Mutating a minibinder against Ena/VASP-like protein

The target is Ena/VASP-like protein, with this sequence: MASGSSICQARASVMVYDDTSKKWVPIKPGQQGFSRINIYHNTATNTFRVVGVKLQDQQVVINYSIVKGLKYNQATPTFHQWRDARQVYGLNFASKEEATTFSNAMLFALNIMNSQDGGK

The starting design is a 90-residue minibinder: SLTRAEARALYRRYRKVRDEIARLREELRRRGEDLEASPELERLYRELERAMVRLMREMFRREDPEMPQEFFSYLDDEEGFERFLRRYFR

Predicted structure:
């Protein structure tokens, strides 16, 4: 179980952009389906993580610590993305409602992360 | 492999199922039911997944890297998807 409590759940296919092939590909090879994606809030440290579990085999496909300054791009109503120094991550949501729910939770998390007192 | 007409039909099915999922989720929430325990909702997610996987497989069969980067944007842009079909399917 990921630490903390879930502040949202949504179904999405987790993709990464492969710059070599110039394609969005499943984050886990051969698994193009939908996962249950949660954002967990560790209230003791006020940190957040995006955790996705593939429904068919219960494999964890993404476990991403949300960092201060993350730029979350709602590229379309149902496809959202962000990047770090290593990869570009994409979420293809199973419904517009789930995309909105997730993005609201992500923005909430980022607001908290970005407003925290700087001593870190 | 899919013809243009088959791909268009599959795309429209995908979008319709997405809309059905959103509507059913709202209905279940309104009734106070558990969204994680609905066999009907799970059936729709599986149907959506099958449509997505088949679309991705057919569209990514080509070795043309320009197509896949825009694929997900077309899932919300029917006119864009139609132009894409005319370019890459017969």
């Amino acid at each position: 179980m990921a630490s903390g409590s879930s502040i949202c759940q949504a179904r999405a296919s987790v993709m990464v952009y492969d710059d070599t092939s110039k394609k969005w590909v499943p984050i886990k090879p051969g698994q193009q389906g939908f996962s249950r994606i949660n954002i967990y809030h560790n209230t003791a440290t006020n940190t957040f993580r995006v955790v996705g579990v593939k429904l068919q085999d219960q494999q964890v496909v993404i476990n991403y610590s949300i960092v201060k300054g993350l730029k979350y791009n709602q590229a379309t109503p149902t496809f959202h993305q962000w990047r770090d120094a290593r990869q570009v991550y994409g979420l293809n949501f199973a419904s517009k409602e789930e995309a909105t729910t997730f993005s609201n939770a992500m923005l909430f998390a980022l607001n908290i992360m970005n407003s925290q007192d700087g001593g870190k | 492999s899919l013809t243009r007409a088959e791909a268009r039909a599959l795309y429209r099915r995908y979008r319709k199922v997405r809309d059905e999922i959103a509507r059913l989720r709202e209905e279940l929430r309104r009734r106070g039911e558990d969204l994680e325990a609905s066999p009907e909702l799970e059936r729709l997610y599986r149907e959506l997944e099958r449509a997505m996987v088949r679309l991705m497989r057919e569209m990514f069969r080509r070795e043309d890297p320009e197509m896949p980067q825009e694929f997900f944007s077309y899932l919300d842009d029917e006119e864009g998807f139609e132009r894409f079909l005319r370019r890459y399917f017969r």

All structures and binding effects described here are computed predictions, and none has been measured.

Trial 1 makes the mutations E36Y/P65E. The binder's Glu36, in a loop, forms salt bridges with target Arg11 and Arg36, while Pro65, in its third helix, only grazes target Lys22. The predicted effect is strongly negative, and the starting design remains the incumbent, the best so far. The variant cannot be placed reliably on the target. Lost charge pairing may be responsible, though the proline's removal could matter too.

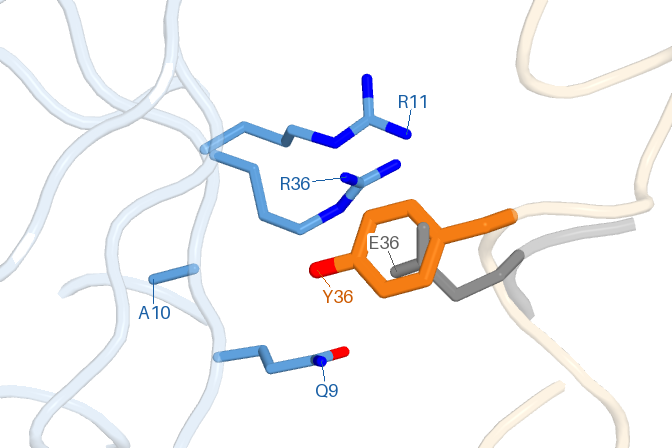
E36Y laid onto the earlier pose, with the old side chain in gray, the new one in orange and target residues, including Arg11 and Arg36, in blue. The close-ups each come from a single predicted structure, whose polar contacts are dashed; the text goes by what most predictions agree on, which may be fewer bonds.

Trial 2 is L48M, in the binder's second helix, where Leu48 rests against target Phe34 and Ala94. It scores far below the incumbent and yields no dependable binding mode. Both side chains are hydrophobic, so the site may need leucine's branched shape, which the longer, more flexible methionine lacks.

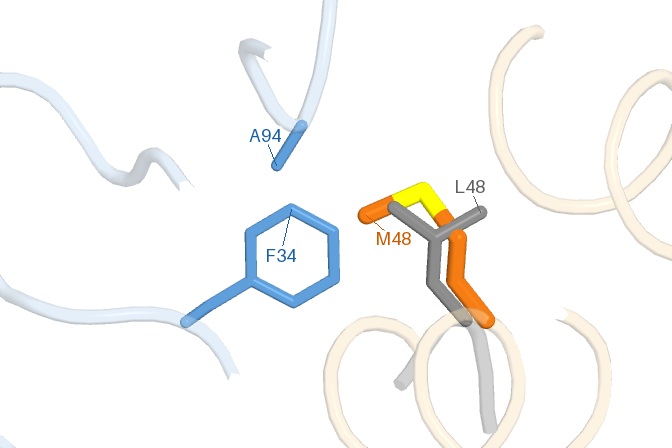
L48M laid onto the earlier pose, beside target Phe34 and Ala94.

Trial 3 tests Y14F/D76A. In the binder's first helix, Tyr14 hydrogen-bonds to target Asn92. Its loop residue Asp76 lies against target Thr76, Pro77 and Thr78, hydrogen-bonding to the threonines. The calculation heavily disfavors the pair, and the complex is uncertain. Each mutation removes a hydrogen-bonding group, so either could explain the drop.

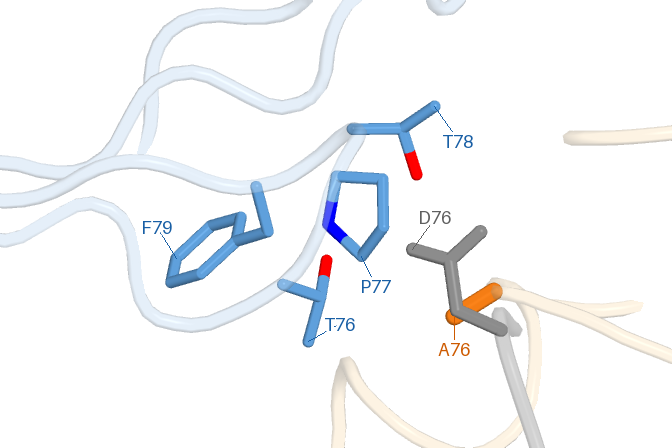
D76A with target Thr76, Pro77, Thr78 and Phe79.

Trial 4, I21V, shortens a side chain in the first helix that only brushes target Ala94, Ser95 and Glu98. The predicted effect is large and negative, with no trustworthy pose. Such faint contacts do not explain the result.

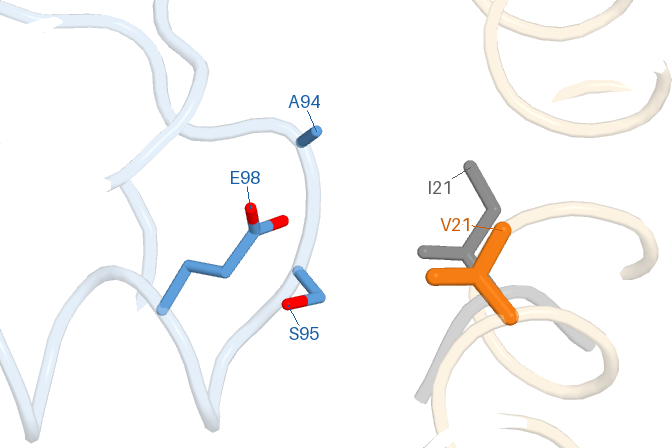
I21V near target Ala94, Ser95 and Glu98.

Trial 5 changes the neighboring position with A22D. The binder's Ala22 hardly reaches target Ser95. This mutation is favored by the calculation, and the variant becomes the incumbent. The new Asp22 sits against target Ser95 and Lys96 and hydrogen-bonds to the backbone of Lys96 and Glu97. A carboxylate is a good acceptor for backbone NH groups, which probably accounts for the gain. Elsewhere, binder Gln69 loses its hydrogen bond to target Tyr17.

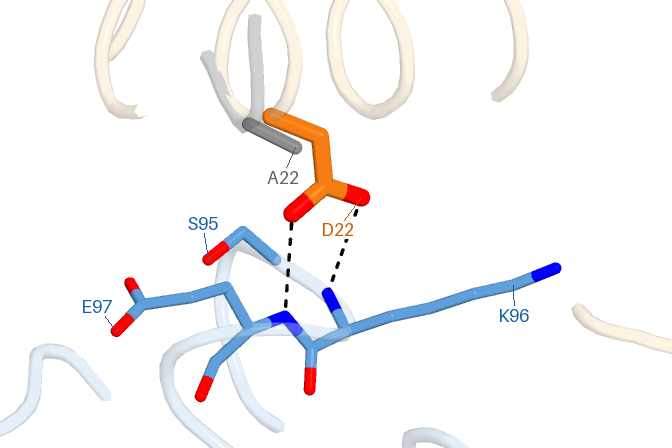
A22D with target Ser95, Lys96 and Glu97.

Trial 6 adds E36F/M52L to the design carrying A22D. Here binder Glu36 pairs with target Arg36, and Met52, in the second helix, lies against target Ser13, Gly33 and Phe34. The variant scores far below the incumbent and has no reliable placement. The cause could be the lost salt bridge, a poor fit for branched leucine, or both.

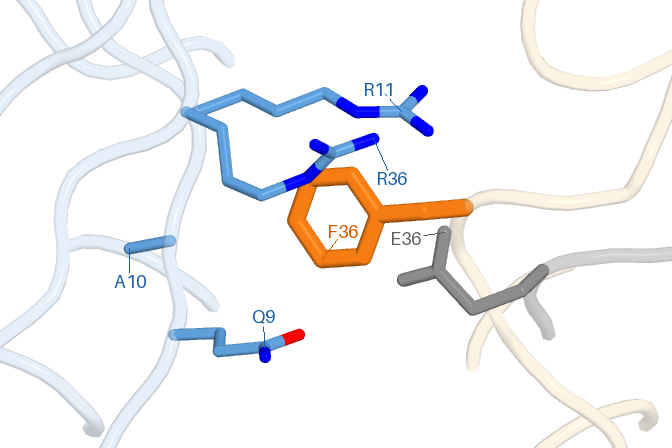
E36F with target Gln9, Ala10, Arg11 and Arg36.

Trial 7 is I21S/Q69M. In the incumbent, Ile21 leans on target Ser95, while Gln69, in the third helix, skims target Tyr17, Lys22 and Trp24. The predicted effect is sharply negative, and no convincing complex emerges. Given the result for I21V alone, shrinking Ile21 to a polar serine is a likely contributor, but the mutations are not separated here.

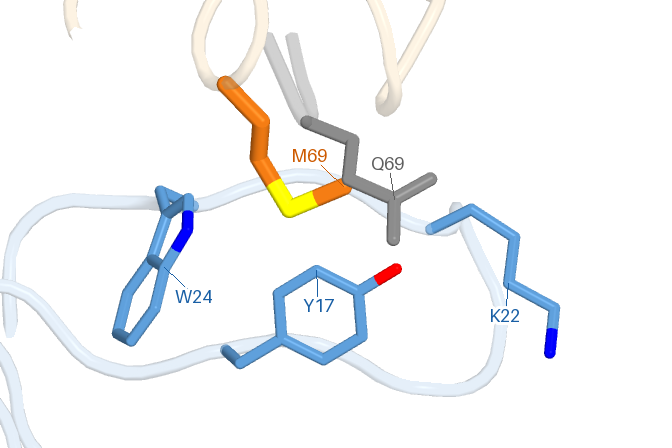
Q69M laid onto the earlier pose, near target Tyr17, Lys22 and Trp24.

Trial 8 makes R25Y/F72M. Arg25, in the binder's first helix, forms salt bridges with target Glu97 and Glu98. Phe72, in the third, nestles among target Met15, Trp24, Phe79 and Asn92. The pair is strongly disfavored by the calculation. Tyr25 still touches the glutamates but cannot offset their charge, and Met72 keeps the hydrophobic neighbors but loses Asn92. Binder Glu26 also ends up close to the like-charged target Glu97, and binder Glu49 loses its hydrogen bond to the backbone of target Phe34. Poorer charge matching and the loss of Phe72's ring may both contribute.

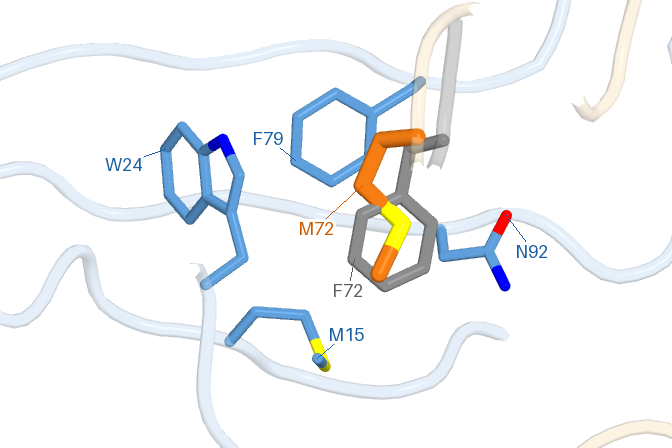
F72M among target Met15, Trp24, Phe79 and Asn92.

Trial 9, M56P/Q69N, replaces the second helix's Met56, which contacts target Met15, and Gln69, at the edge of target Tyr17, Lys22 and Trp24. The result falls far below the incumbent. Pro56 holds no lasting contact, Asn69 settles against target Lys23, and binder Glu49 again loses its hydrogen bond. Proline lacks the backbone NH that a helix relies on, so distortion of the second helix is a plausible, though untested, cause.

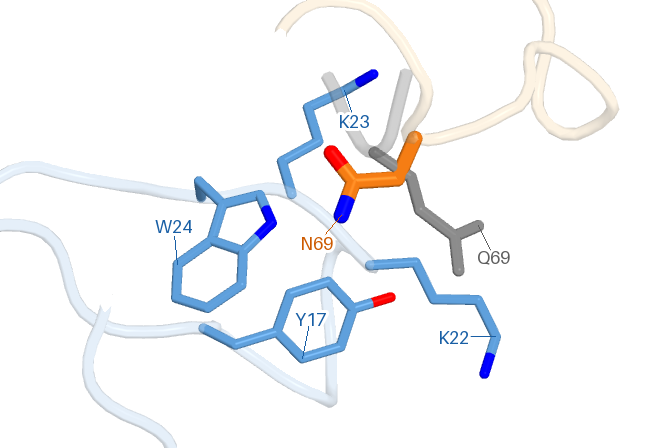
Q69N with target Tyr17, Lys22, Lys23 and Trp24.

Trial 10 tests D22Q/M52T. Binder Asp22 hydrogen-bonds to the target backbone at Lys96 and Glu97, and binder Met52 covers target Ser13, Gly33 and Phe34. The calculation disfavors this by a wide margin. Gln22 makes only glancing contacts, and Thr52 scarcely reaches target Asn92. Binder Arg18 also leaves target Ala94, and binder Glu49 loses its hydrogen bond. Glutamine may be too long to reproduce aspartate's geometry, and threonine too short to fill methionine's space.

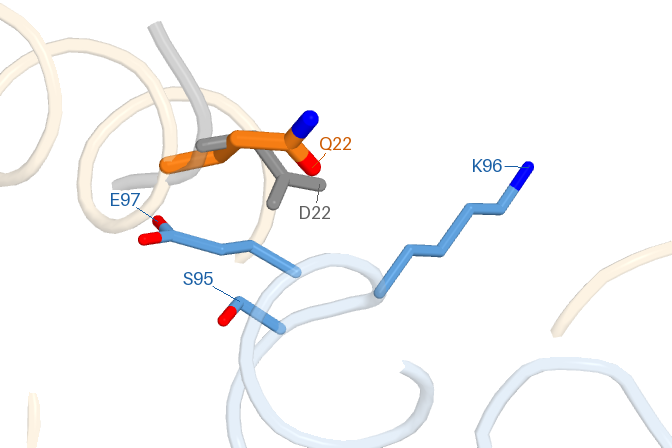
D22Q beside target Ser95, Lys96 and Glu97.

Trial 11 is I21V/E49L. Binder Ile21 contacts target Ser95, while Glu49, in the second helix, lies along target Gly33 and Phe34 and hydrogen-bonds to the latter's backbone. The predicted effect is strongly negative, leaving the pose unresolved. Leucine's side chain cannot make that bond, but I21V was already damaging alone, so the cost of E49L is unknown.

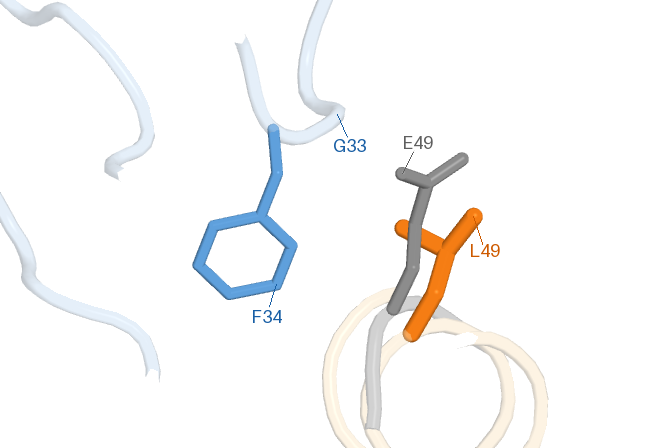
E49L laid onto the earlier pose, next to target Gly33 and Phe34.

Trial 12 makes the single mutation D76L. Binder Asp76 hydrogen-bonds to target Thr76 and to both the side chain and backbone of Thr78. The variant scores far below the incumbent. Leu76 touches only target Pro77, and the losses spread: binder Tyr14, Arg18 and Pro68 give up interactions with target Asn92, Ala94 and Lys23, respectively. Leucine branches like aspartate but is nonpolar, which suggests that the carboxylate's hydrogen bonds help position the whole binder.

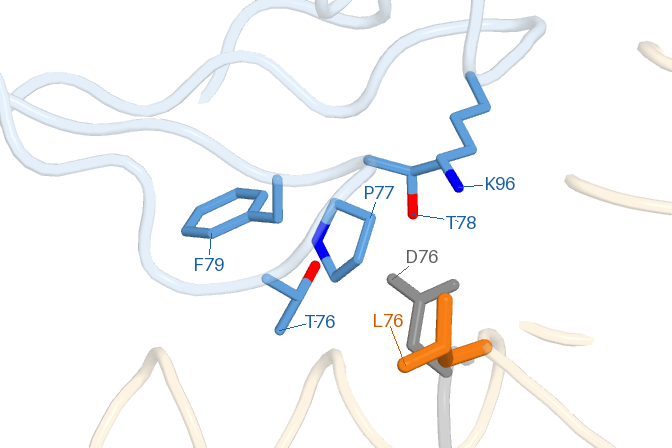
D76L with target Thr76, Pro77, Thr78, Phe79 and Lys96.

Trial 13, E42Q, neutralizes a glutamate in the second helix that forms a salt bridge with target Arg11. The predicted effect is about neutral, and the incumbent stays. Gln42 keeps only a faint contact with the arginine, so this bridge appears to add little, perhaps because water competes well for both charges.

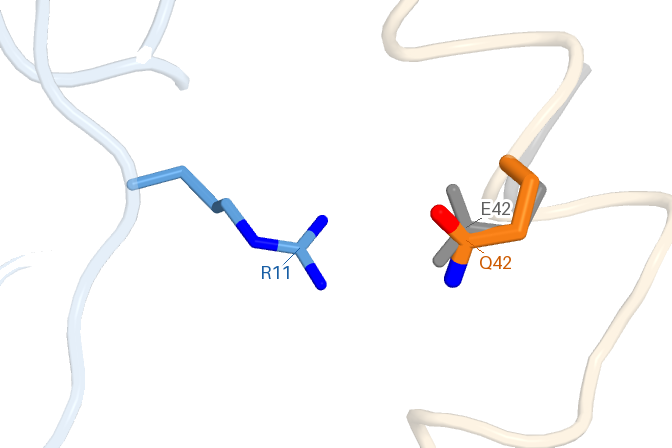
E42Q beside target Arg11.

Trial 14 is Y14L, replacing the binder tyrosine that hydrogen-bonds to target Asn92. It is heavily disfavored by the calculation, which finds no credible pose. Leucine lacks the hydroxyl, as did phenylalanine in trial 3, so that bond may be important, although losing the ring could also matter here.

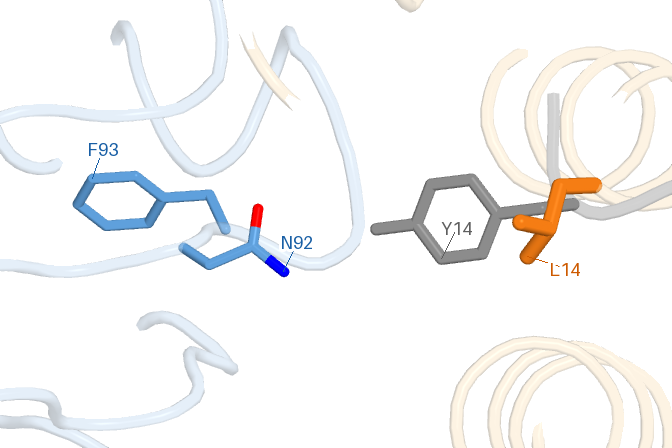
Y14L laid onto the earlier pose, near target Asn92 and Phe93.

Trial 15 tests R18E/E42Q. Arg18, in the binder's first helix, hydrogen-bonds to target Thr78 and stretches along Ala94 and Ser95, while binder Glu42 pairs with target Arg11. The variant lands far below the incumbent, with no reliable complex. Since E42Q alone changes little, R18E is the likely cause. Glutamate is shorter, carries the opposite charge and cannot donate hydrogen bonds as arginine does.

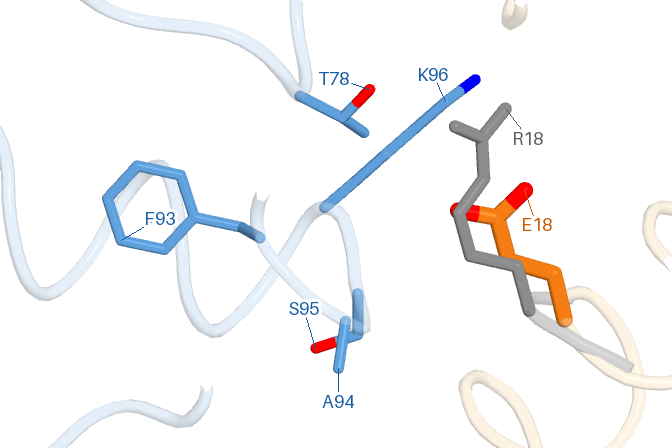
R18E laid onto the earlier pose, with target residues including Thr78, Ala94 and Ser95.

Trial 16 makes M52W/P68N. Binder Met52 rests on target Ser13, Gly33 and Phe34, and Pro68, in the third helix, meets target Lys23. The predicted effect is positive, and both mutations join the incumbent. Trp52 presses against target Ser13, Phe34 and Asn92, with hydrogen bonds to Ser13 and the backbone of Gln32. Asn68 contacts target Lys23 and Trp24 and hydrogen-bonds to the latter's backbone. Nearby, binder Glu63 gains a salt bridge with target Lys23 and binder Pro65 settles against target Lys22 and Lys23, while binder Phe72 loses contact with Asn92. Both new side chains add packing and hydrogen bonding, so either or both could be responsible.

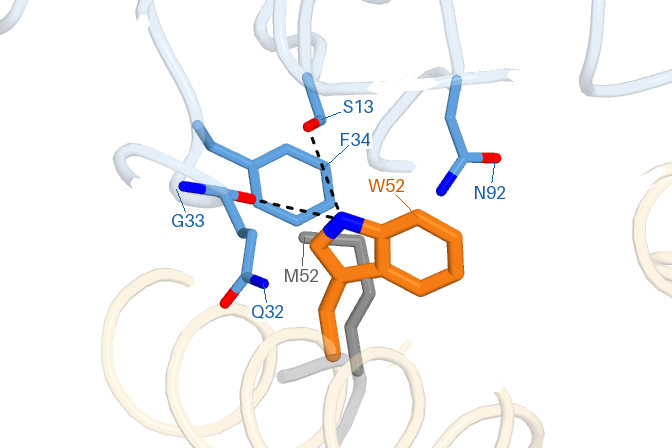
M52W among target Ser13, Gln32, Gly33, Phe34 and Asn92.

The best design overall carries A22D/M52W/P68N. It scores far above the start, and its interface is predicted with confidence.

Its sequence is: SLTRAEARALYRRYRKVRDEIDRLREELRRRGEDLEASPELERLYRELERAWVRLMREMFRREDPEMNQEFFSYLDDEEGFERFLRRYFR

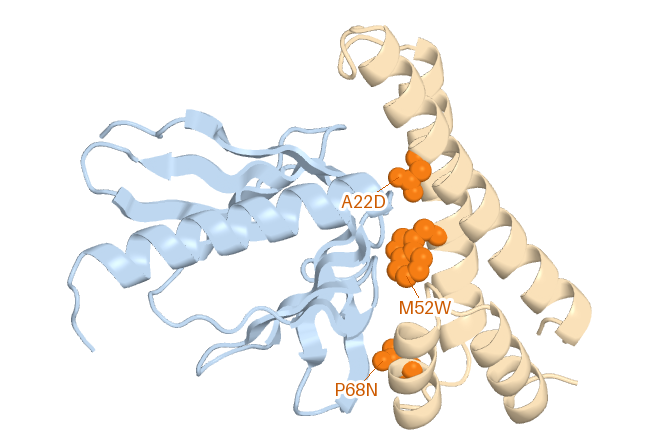
The whole final complex, with the target in pale blue, the binder in pale orange and the side chains changed by A22D/M52W/P68N as orange spheres.

The predictions favor a binder that combines closely fitted hydrophobic residues with well-placed hydrogen bonds. The clearest polar preferences are aspartate at binder position 22, facing the backbone of target Lys96 and Glu97, and aspartate at 76, facing target Thr76 and Thr78. Tyrosine at 14 and arginine at 18 supply long side chains that reach target Asn92 and Thr78, respectively. Leucine is preferred at 48, against target Phe34 and Ala94, and isoleucine at 21, despite its modest contacts.

Paired mutations give less certain support to tryptophan at binder position 52 together with asparagine at 68, to phenylalanine at 72 against target Met15, Trp24 and Phe79, and to arginine at 25 opposite target Glu97 and Glu98. The charge at binder position 42 appears dispensable. The calculations argue against removing the hydrogen-bonding groups at 14 and 76, reversing the charge at 18 and, more tentatively, putting proline in the second helix. Even conservative swaps deserve caution, since valine at 21 and methionine at 48 each carry a large predicted cost.